Scientist: The chemical problem here is to cover a largely helical surface where greasy side chains lie among charged ones, next to a polar terminal loop. The target is a MarR family winged helix-turn-helix transcriptional regulator from Pseudonocardiaceae, and the binder is a nanobody.

Target sequence: MSTHSAATAVELGEHLGVTKQAAVQLVDELDRRGYVERRPHPHDRRSRLVALTPRGWQCIHRVVEAWTEIEQEWARLIGTQRLRDLHDDLATLTDHTADGRRVPLRPVW

Starting nanobody: QVQLVESGGGLVQAGGSLRLSCAASGIKSSIFLMAWYRQDPGKQRALVARILRVELTDYDDSVKGRFTISRDNAKNTVHLQMNSLKPEDTAVYYCNAVIGFFFRQYWGQGTQVTVSS

Structure prediction before any mutation:
Amino acid sequence: MSTHSAATAVELGEHLGVTKQAAVQLVDELDRRGYVERRPHPHDRRSRLVALTPRGWQCIHRVVEAWTEIEQEWARLIGTQRLRDLHDDLATLTDHTADGRRVPLRPVW
Amino acid sequence: QVQLVESGGGLVQAGGSLRLSCAASGIKSSIFLMAWYRQDPGKQRALVARILRVELTDYDDSVKGRFTISRDNAKNTVHLQMNSLKPEDTAVYYCNAVIGFFFRQYWGQGTQVTVSS
Repeated sequence: MSTHSAATAVELGEHLGVTKQAAVQLVDELDRRGYVERRPHPHDRRSRLVALTPRGWQCIHRVVEAWTEIEQEWARLIGTQRLRDLHDDLATLTDHTADGRRVPLRPVW
Repeated sequence: QVQLVESGGGLVQAGGSLRLSCAASGIKSSIFLMAWYRQDPGKQRALVARILRVELTDYDDSVKGRFTISRDNAKNTVHLQMNSLKPEDTAVYYCNAVIGFFFRQYWGQGTQVTVSS
């Protein structure tokens, strides 16, 4: 239906930081579950556009709502100011990693 | 502290165009989703358009083909190009962003769009 809601598997892989093959496998699984669909690319017949279905968008909505409820509960447990401080600290750590200096967040094996 | 600041609203004649912009500041995490909502007097905010970090988009049926949402991830901005404006597009438009690991929502203060006959 929408002509403005799609990207190729290559573009998705680039945004996700994974190989094209991994992106294709992810898209295949999401397609099988009804979260995405493939459409013909209007300008490149060798590629397909990936778009979220209404079910896919609903899933995103539910995730955001669930986190809103979790944050409300955490605010009751530690207070709104402490929760804000926690969020700012995590954002700072994530910003440092995303700005090109990689900080390992998992054990080194 | 995250802030969203909308700009680009105003008064325009029917058939005209406006470009709304929303600049996000205080961003220390990736922005998962950016969106534009509208609010009519006495009604709840309604989705107009949204765009994921991976640039997948979704539009309300009433604006498809006339409005285009886009984002610049490096500048943390989102835009709404509004073409072929109609009087019924008159509303306050709000920028919305979902940011970080906890998918926290942030809202701008809104910008008025008024389309005259």

Colleague: All structures and binding outcomes here are computed, and none has been measured. Numbering runs sequentially along each chain, with no antibody scheme. Initially, the binder's CDR2 loop lies against the target's N-terminal region and Trp57, while CDR3 meets the helices bearing target Trp67 and His87.

Scientist: Is the binder worse after R53K+F101I than the starting design is?

Colleague: No, it is predicted to bind about the same. In CDR2, Lys53 grazes target His15 just as arginine does. In CDR3, Ile101 gives up phenylalanine's contact with target Thr94 and only brushes target Trp67. Neither substitution is kept.

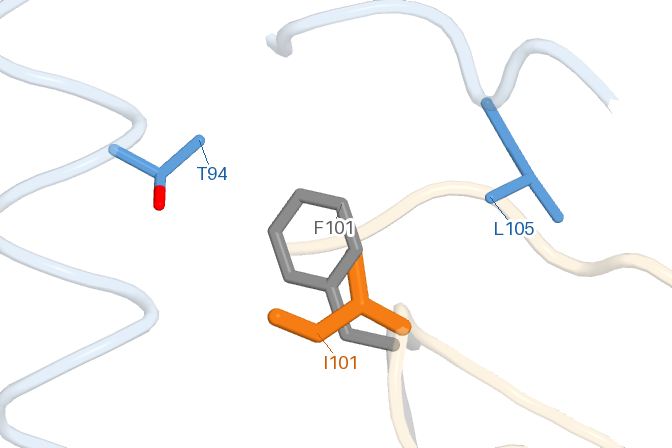
F101I near target Thr94 and Leu105, with the old side chain gray, the new one orange and target residues blue. Only one of the repeated predictions is pictured each time, with dashes for its possible hydrogen bonds; some don't hold up in repeat predictions, and the text doesn't count them.

Scientist: Assess whether T57P damages binding.

Colleague: It doesn't; computed binding is stable. Thr57 hydrogen-bonds to the backbone of target His4 and Ser5, whereas proline rests against target Ser5 and Ala6. Binder Leu33 and Leu56 also gain packing, which may offset the lost bonds. The starting design remains the current lead.

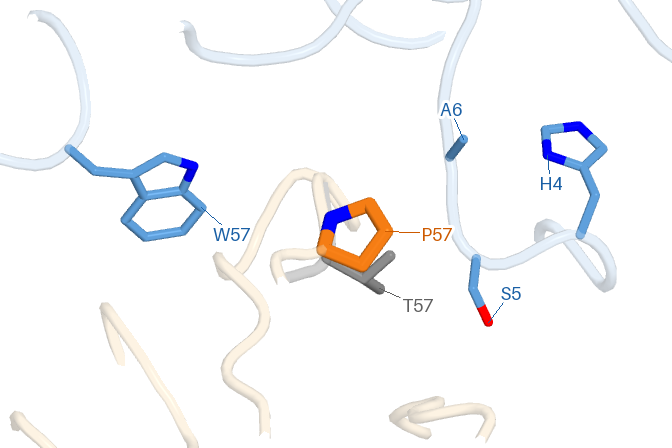
T57P with target His4, Ser5, Ala6 and Trp57.

Scientist: Is D58P+Y59V predicted to give the better binder?

Colleague: No, it is predicted to be far worse. Binder Asp58 lies against target Trp57 and binder Tyr59 against target His4, but the variant cannot be placed reliably, so its contacts are unknown. Proline may distort the end of CDR2, though either substitution could be responsible.

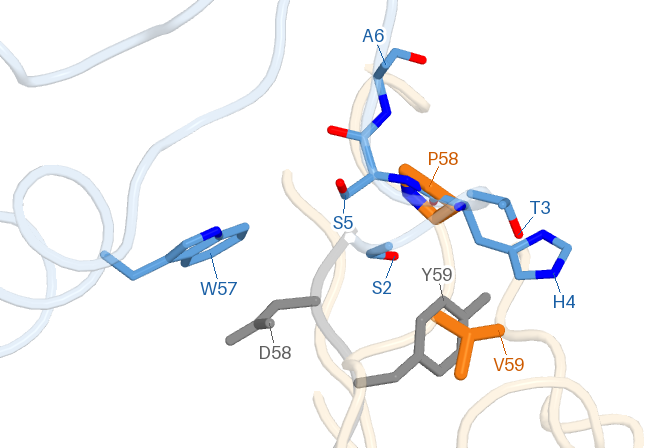
D58P+Y59V laid onto the earlier pose, near target His4 and Trp57.

Scientist: Does E55Y+F101L leave it worse than the current lead?

Colleague: No, predicted binding improves, and this becomes the current lead. Glu55 packs only on target His15, while tyrosine also reaches target His4 and Ala6. The pose shifts, and framework Arg71 gains a backbone hydrogen bond with target His4. Leu101 makes only glancing contacts, so the broad ring at 55 seems the likelier contributor, although this trial cannot separate them.

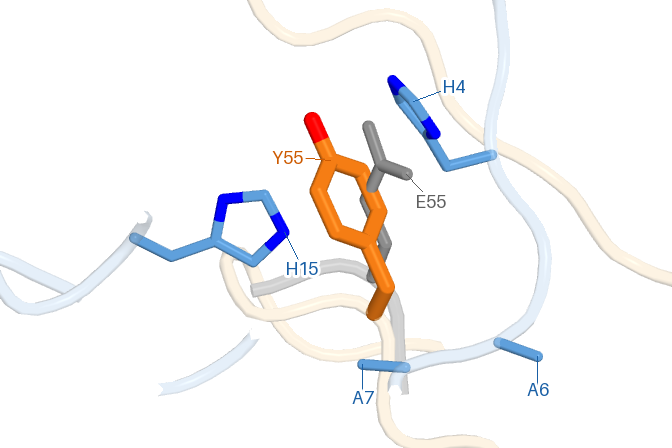
E55Y with target His4, Ala6, Ala7 and His15.

Scientist: Does R104L damage binding?

Colleague: It doesn't; modelled binding improves, and leucine is carried forward. In CDR3, Arg104 forms a salt bridge with target Glu71 and a hydrogen bond to target His87. Leucine loses both but still packs against those residues and adds target Arg84. Binder Leu101 also gains a backbone hydrogen bond to that histidine. Exposed salt bridges compete with water, so closer packing may be worth more here.

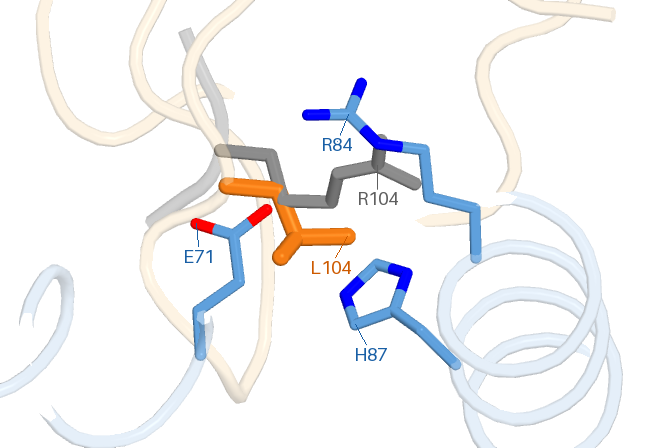
R104L with target Glu71, Arg84 and His87.

Scientist: Is the I51N+Y55P variant the better binder?

Colleague: No, the prediction is far worse. CDR2 position 51 hardly meets the target with either residue. Pro55 keeps target His15 and finds Ala7, but loses His4 and Ala6, and binder Arg71 loses its backbone bond. Removing the ring may cost support, and a polar Asn51 could also unsettle the nanobody's fold.

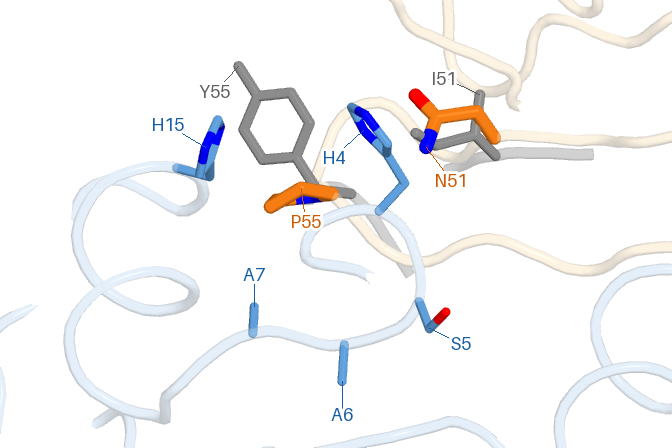
I51N+Y55P with target His4, Ser5, Ala6, Ala7 and His15.

Scientist: Is it worse after Y55N+Q105L?

Colleague: Yes, it is expected to bind far worse. Asn55 trades tyrosine's packing for a backbone hydrogen bond to target Ser5. In CDR3, Leu105 loses glutamine's backbone bond to target Arg84 and only skims the helices. The pose shifts, and binder Val54 and Leu56 part from target Leu16 and Leu12 respectively, suggesting a loosened hydrophobic patch.

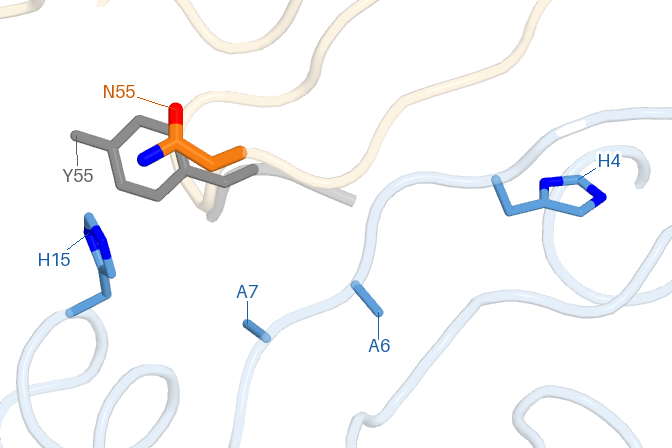
Y55N with target His4, Ala6, Ala7 and His15.

Scientist: Assess whether Y55K harms binding.

Colleague: It does; predicted binding suffers. Lysine retains only target His15 of tyrosine's three partners, and the framework contacts with target His4 and Ser5 disappear. This single substitution shows that position 55 matters in its own right. A flexible, charged chain probably cannot brace the target's terminal loop as a flat ring does.

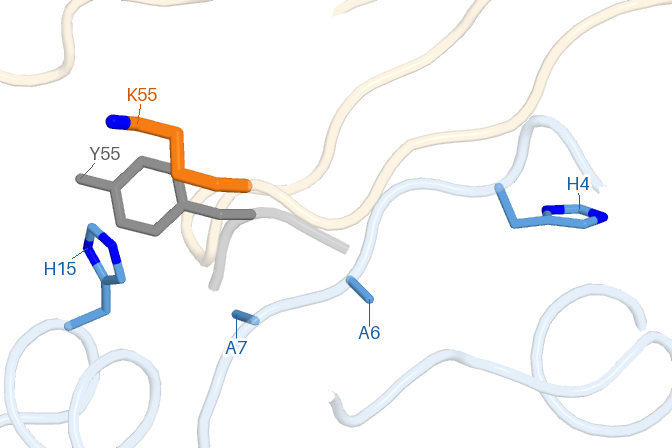
Y55K with target His4, Ala6, Ala7 and His15.

Scientist: Is F102Y predicted to be better?

Colleague: No, far worse. In CDR3, Phe102 nestles among target Trp67, Trp74, Leu83, His87 and Leu90, whereas tyrosine holds only the histidine. The sole chemical difference is a hydroxyl, so I infer that this greasy pocket lacks room for it or a partner to replace the water it would shed.

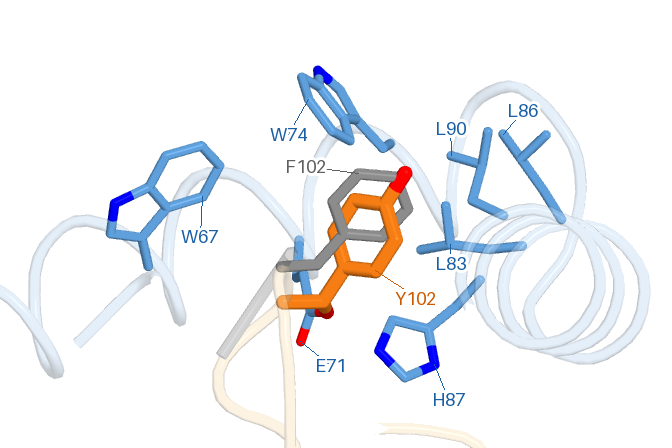
F102Y with target Trp67, Trp74, Leu83, His87 and Leu90.

Scientist: Does F32H+I99L make a worse binder than the current lead?

Colleague: Yes, it is computed to bind worse. In CDR1, Phe32 covers target Ile60, but the smaller, more polar histidine finds no lasting contact. CDR3 position 99 grazes target His87 either way, though neighbouring Leu101 loses its backbone bond there. Lost hydrophobic cover is plausible, but a disturbed CDR3 could contribute.

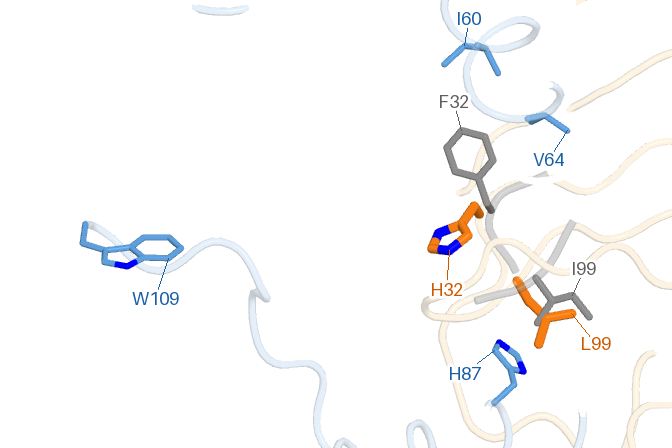
F32H+I99L with target Ile60, Val64, His87 and Trp109.

Scientist: Does T57P+L101F damage binding?

Colleague: It doesn't; predicted binding improves, giving a new current lead. The restored Phe101 keeps leucine's contacts with target His87 and Leu90 and adds Ala91. Pro57 packs on target Ser5, which threonine only brushes in this pose. Binder Leu33 reaches target Trp57, and Tyr55 gains a backbone bond with target Ala6. Proline makes little difference in the starting design, so the gain may come from the phenylalanine, the altered surroundings or both.

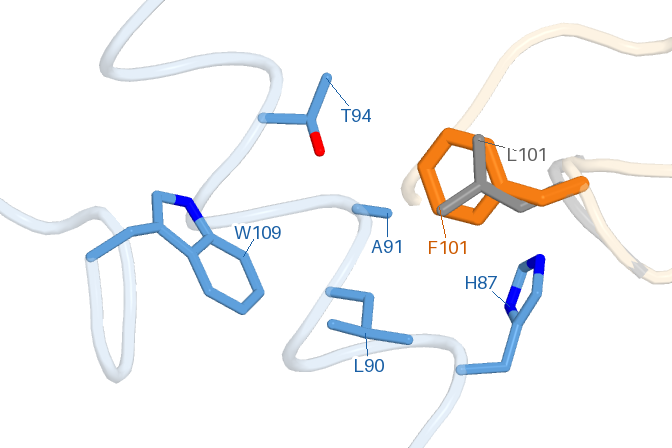
L101F with target His87, Leu90, Ala91 and Thr94.

Scientist: Is Y55G+P57T predicted to bind better?

Colleague: No, far worse. Gly55 has no persistent contact, forfeiting target His4, His15 and the bond with Ala6. Thr57 leaves target Ser5 and merely grazes target Trp57. Removing a ring and a backbone restraint together probably leaves CDR2 too loose.

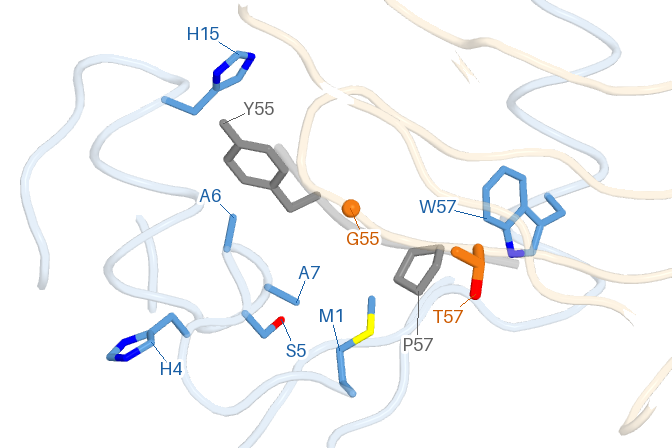
Y55G+P57T with target His4, Ser5, Ala6, His15 and Trp57.

Scientist: Is the binder worse after I51E+Y55S?

Colleague: Yes, modelled binding is far worse. Glu51 loses isoleucine's packing on target Ser5, and Ser55 makes only faint contacts in place of tyrosine's hold on the two target histidines. Binder Leu56 moves from target Val50 and Leu52 to Arg39 and Leu49. Two polar replacements apparently leave CDR2 poorly seated.

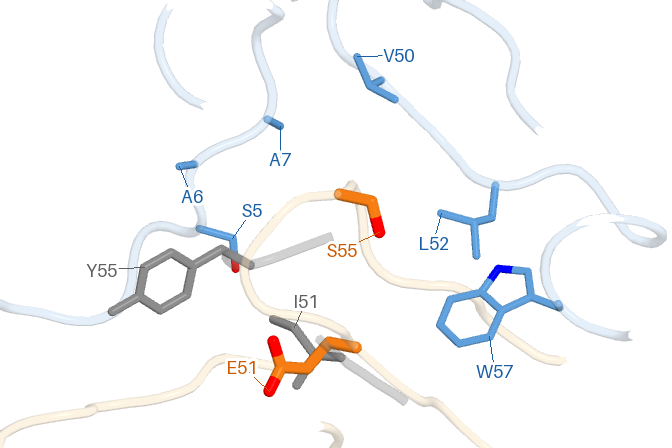
I51E+Y55S with the old binder laid onto the new pose, near target Ser5, Ala6, Val50 and Leu52.

Scientist: Assess whether S29Y+L56F damages binding.

Colleague: It does; predicted binding suffers greatly. In CDR1, Tyr29 packs on target His87 and Ala91, which serine only skims. Phe56 meets the same target Leu12, Val50 and Leu52 as leucine, so these contacts don't explain the drop. However, binder Tyr55 loses its backbone bond and Pro57 leaves target Ser5, hinting that added bulk displaces CDR2.

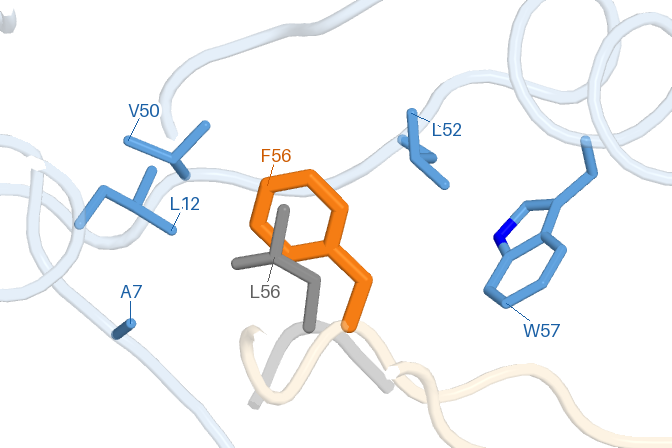
L56F with target Ala7, Leu12, Val50, Leu52 and Trp57.

Scientist: Is Y55V+Y106F the better binder?

Colleague: No, it is predicted to be worse. Val55 makes backbone bonds with target Ser5 and Ala6, but abandons the histidines for target Val50 and Leu52, which binder Leu56 loses. In CDR3, Phe106 packs on target Arg84, which tyrosine only grazes. Hydrophobicity alone at 55 seems insufficient, although the second substitution clouds that reading.

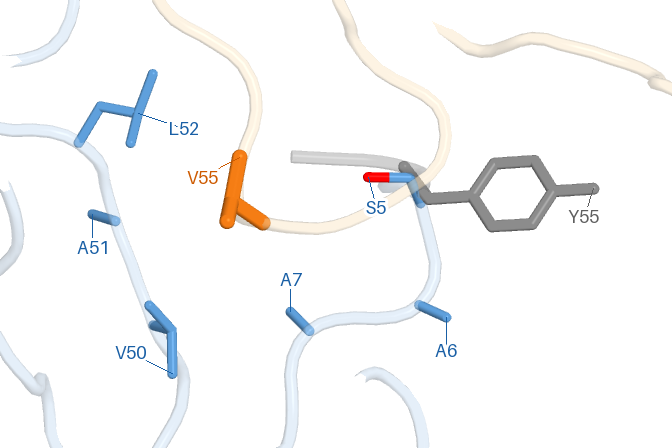
Y55V with the old binder laid onto the new pose, near target Ser5, Ala6, Val50 and Leu52.

Scientist: Is Y55V+D58L worse than the current lead?

Colleague: Yes, it is expected to bind far worse. Val55 again leaves the histidines, settling on target Val50, Leu52 and Trp57. Leu58 touches that tryptophan as aspartate does, but binder Leu33 loses it, and binder Ile51 and Pro57 lose target Ser5. The larger drop than with Y55V+Y106F may implicate Leu58, without isolating it.

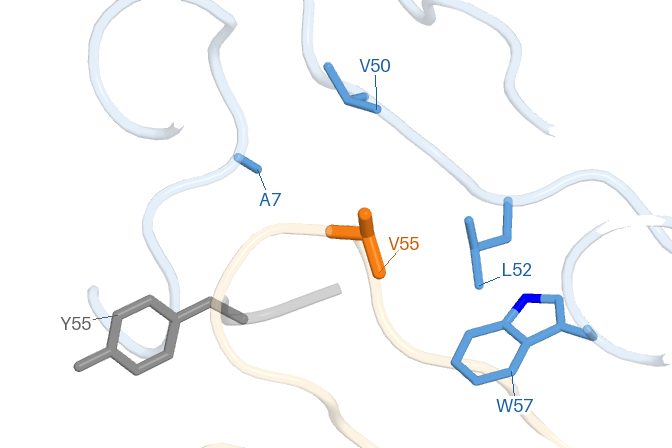
Y55V with the old binder laid onto the new pose, near target Ala7, Val50, Leu52 and Trp57.

Scientist: Does S29Y+L56G harm binding?

Colleague: It does; computed binding is far worse, and no reliable pose emerges. Glycine removes the side chain that fits against target Leu12, Val50 and Leu52, a plausible cost. Yet both variants at 56 also carry Tyr29, so that position could share the blame.

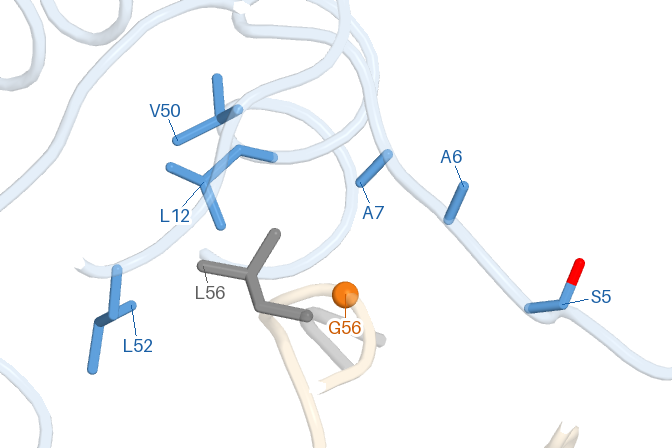
L56G laid onto the earlier pose, near target Leu12, Val50 and Leu52.

Scientist: Which design comes out best overall?

Colleague: The one carrying E55Y+T57P+R104L, with Phe101 back as it began. It is predicted to bind far better than the start, with a confidently modelled interface.

Final sequence: QVQLVESGGGLVQAGGSLRLSCAASGIKSSIFLMAWYRQDPGKQRALVARILRVYLPDYDDSVKGRFTISRDNAKNTVHLQMNSLKPEDTAVYYCNAVIGFFFLQYWGQGTQVTVSS

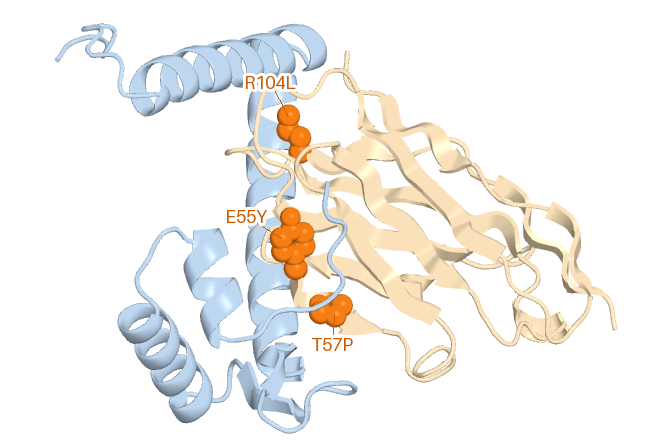
The final complex, with the target pale blue, the binder pale orange and side chains that differ from the start as orange spheres.

Scientist: So what does this target want from a binder?

Colleague: The predictions favor two well-packed patches. In CDR2, they favor tyrosine at 55 against target His4 and His15, flanked by aliphatic Val54 and Leu56 on the target's leucines, with Pro57 beside target Ser5. In CDR3, they favor phenylalanine at 102 in the pocket by target Trp67 and Trp74, and leucine over arginine at 104. Phe101 and Phe103 extend that patch, while CDR1's Phe32 covers target Ile60.

They argue most directly against a hydroxyl at 102 and lysine at 55, and every other replacement of Tyr55 also belongs to a design predicted to be weaker. With less certainty, because the substitutions come in pairs, they discourage polar residues at 32 and 51, resizing Leu56, tyrosine at 29, and replacing Asp58.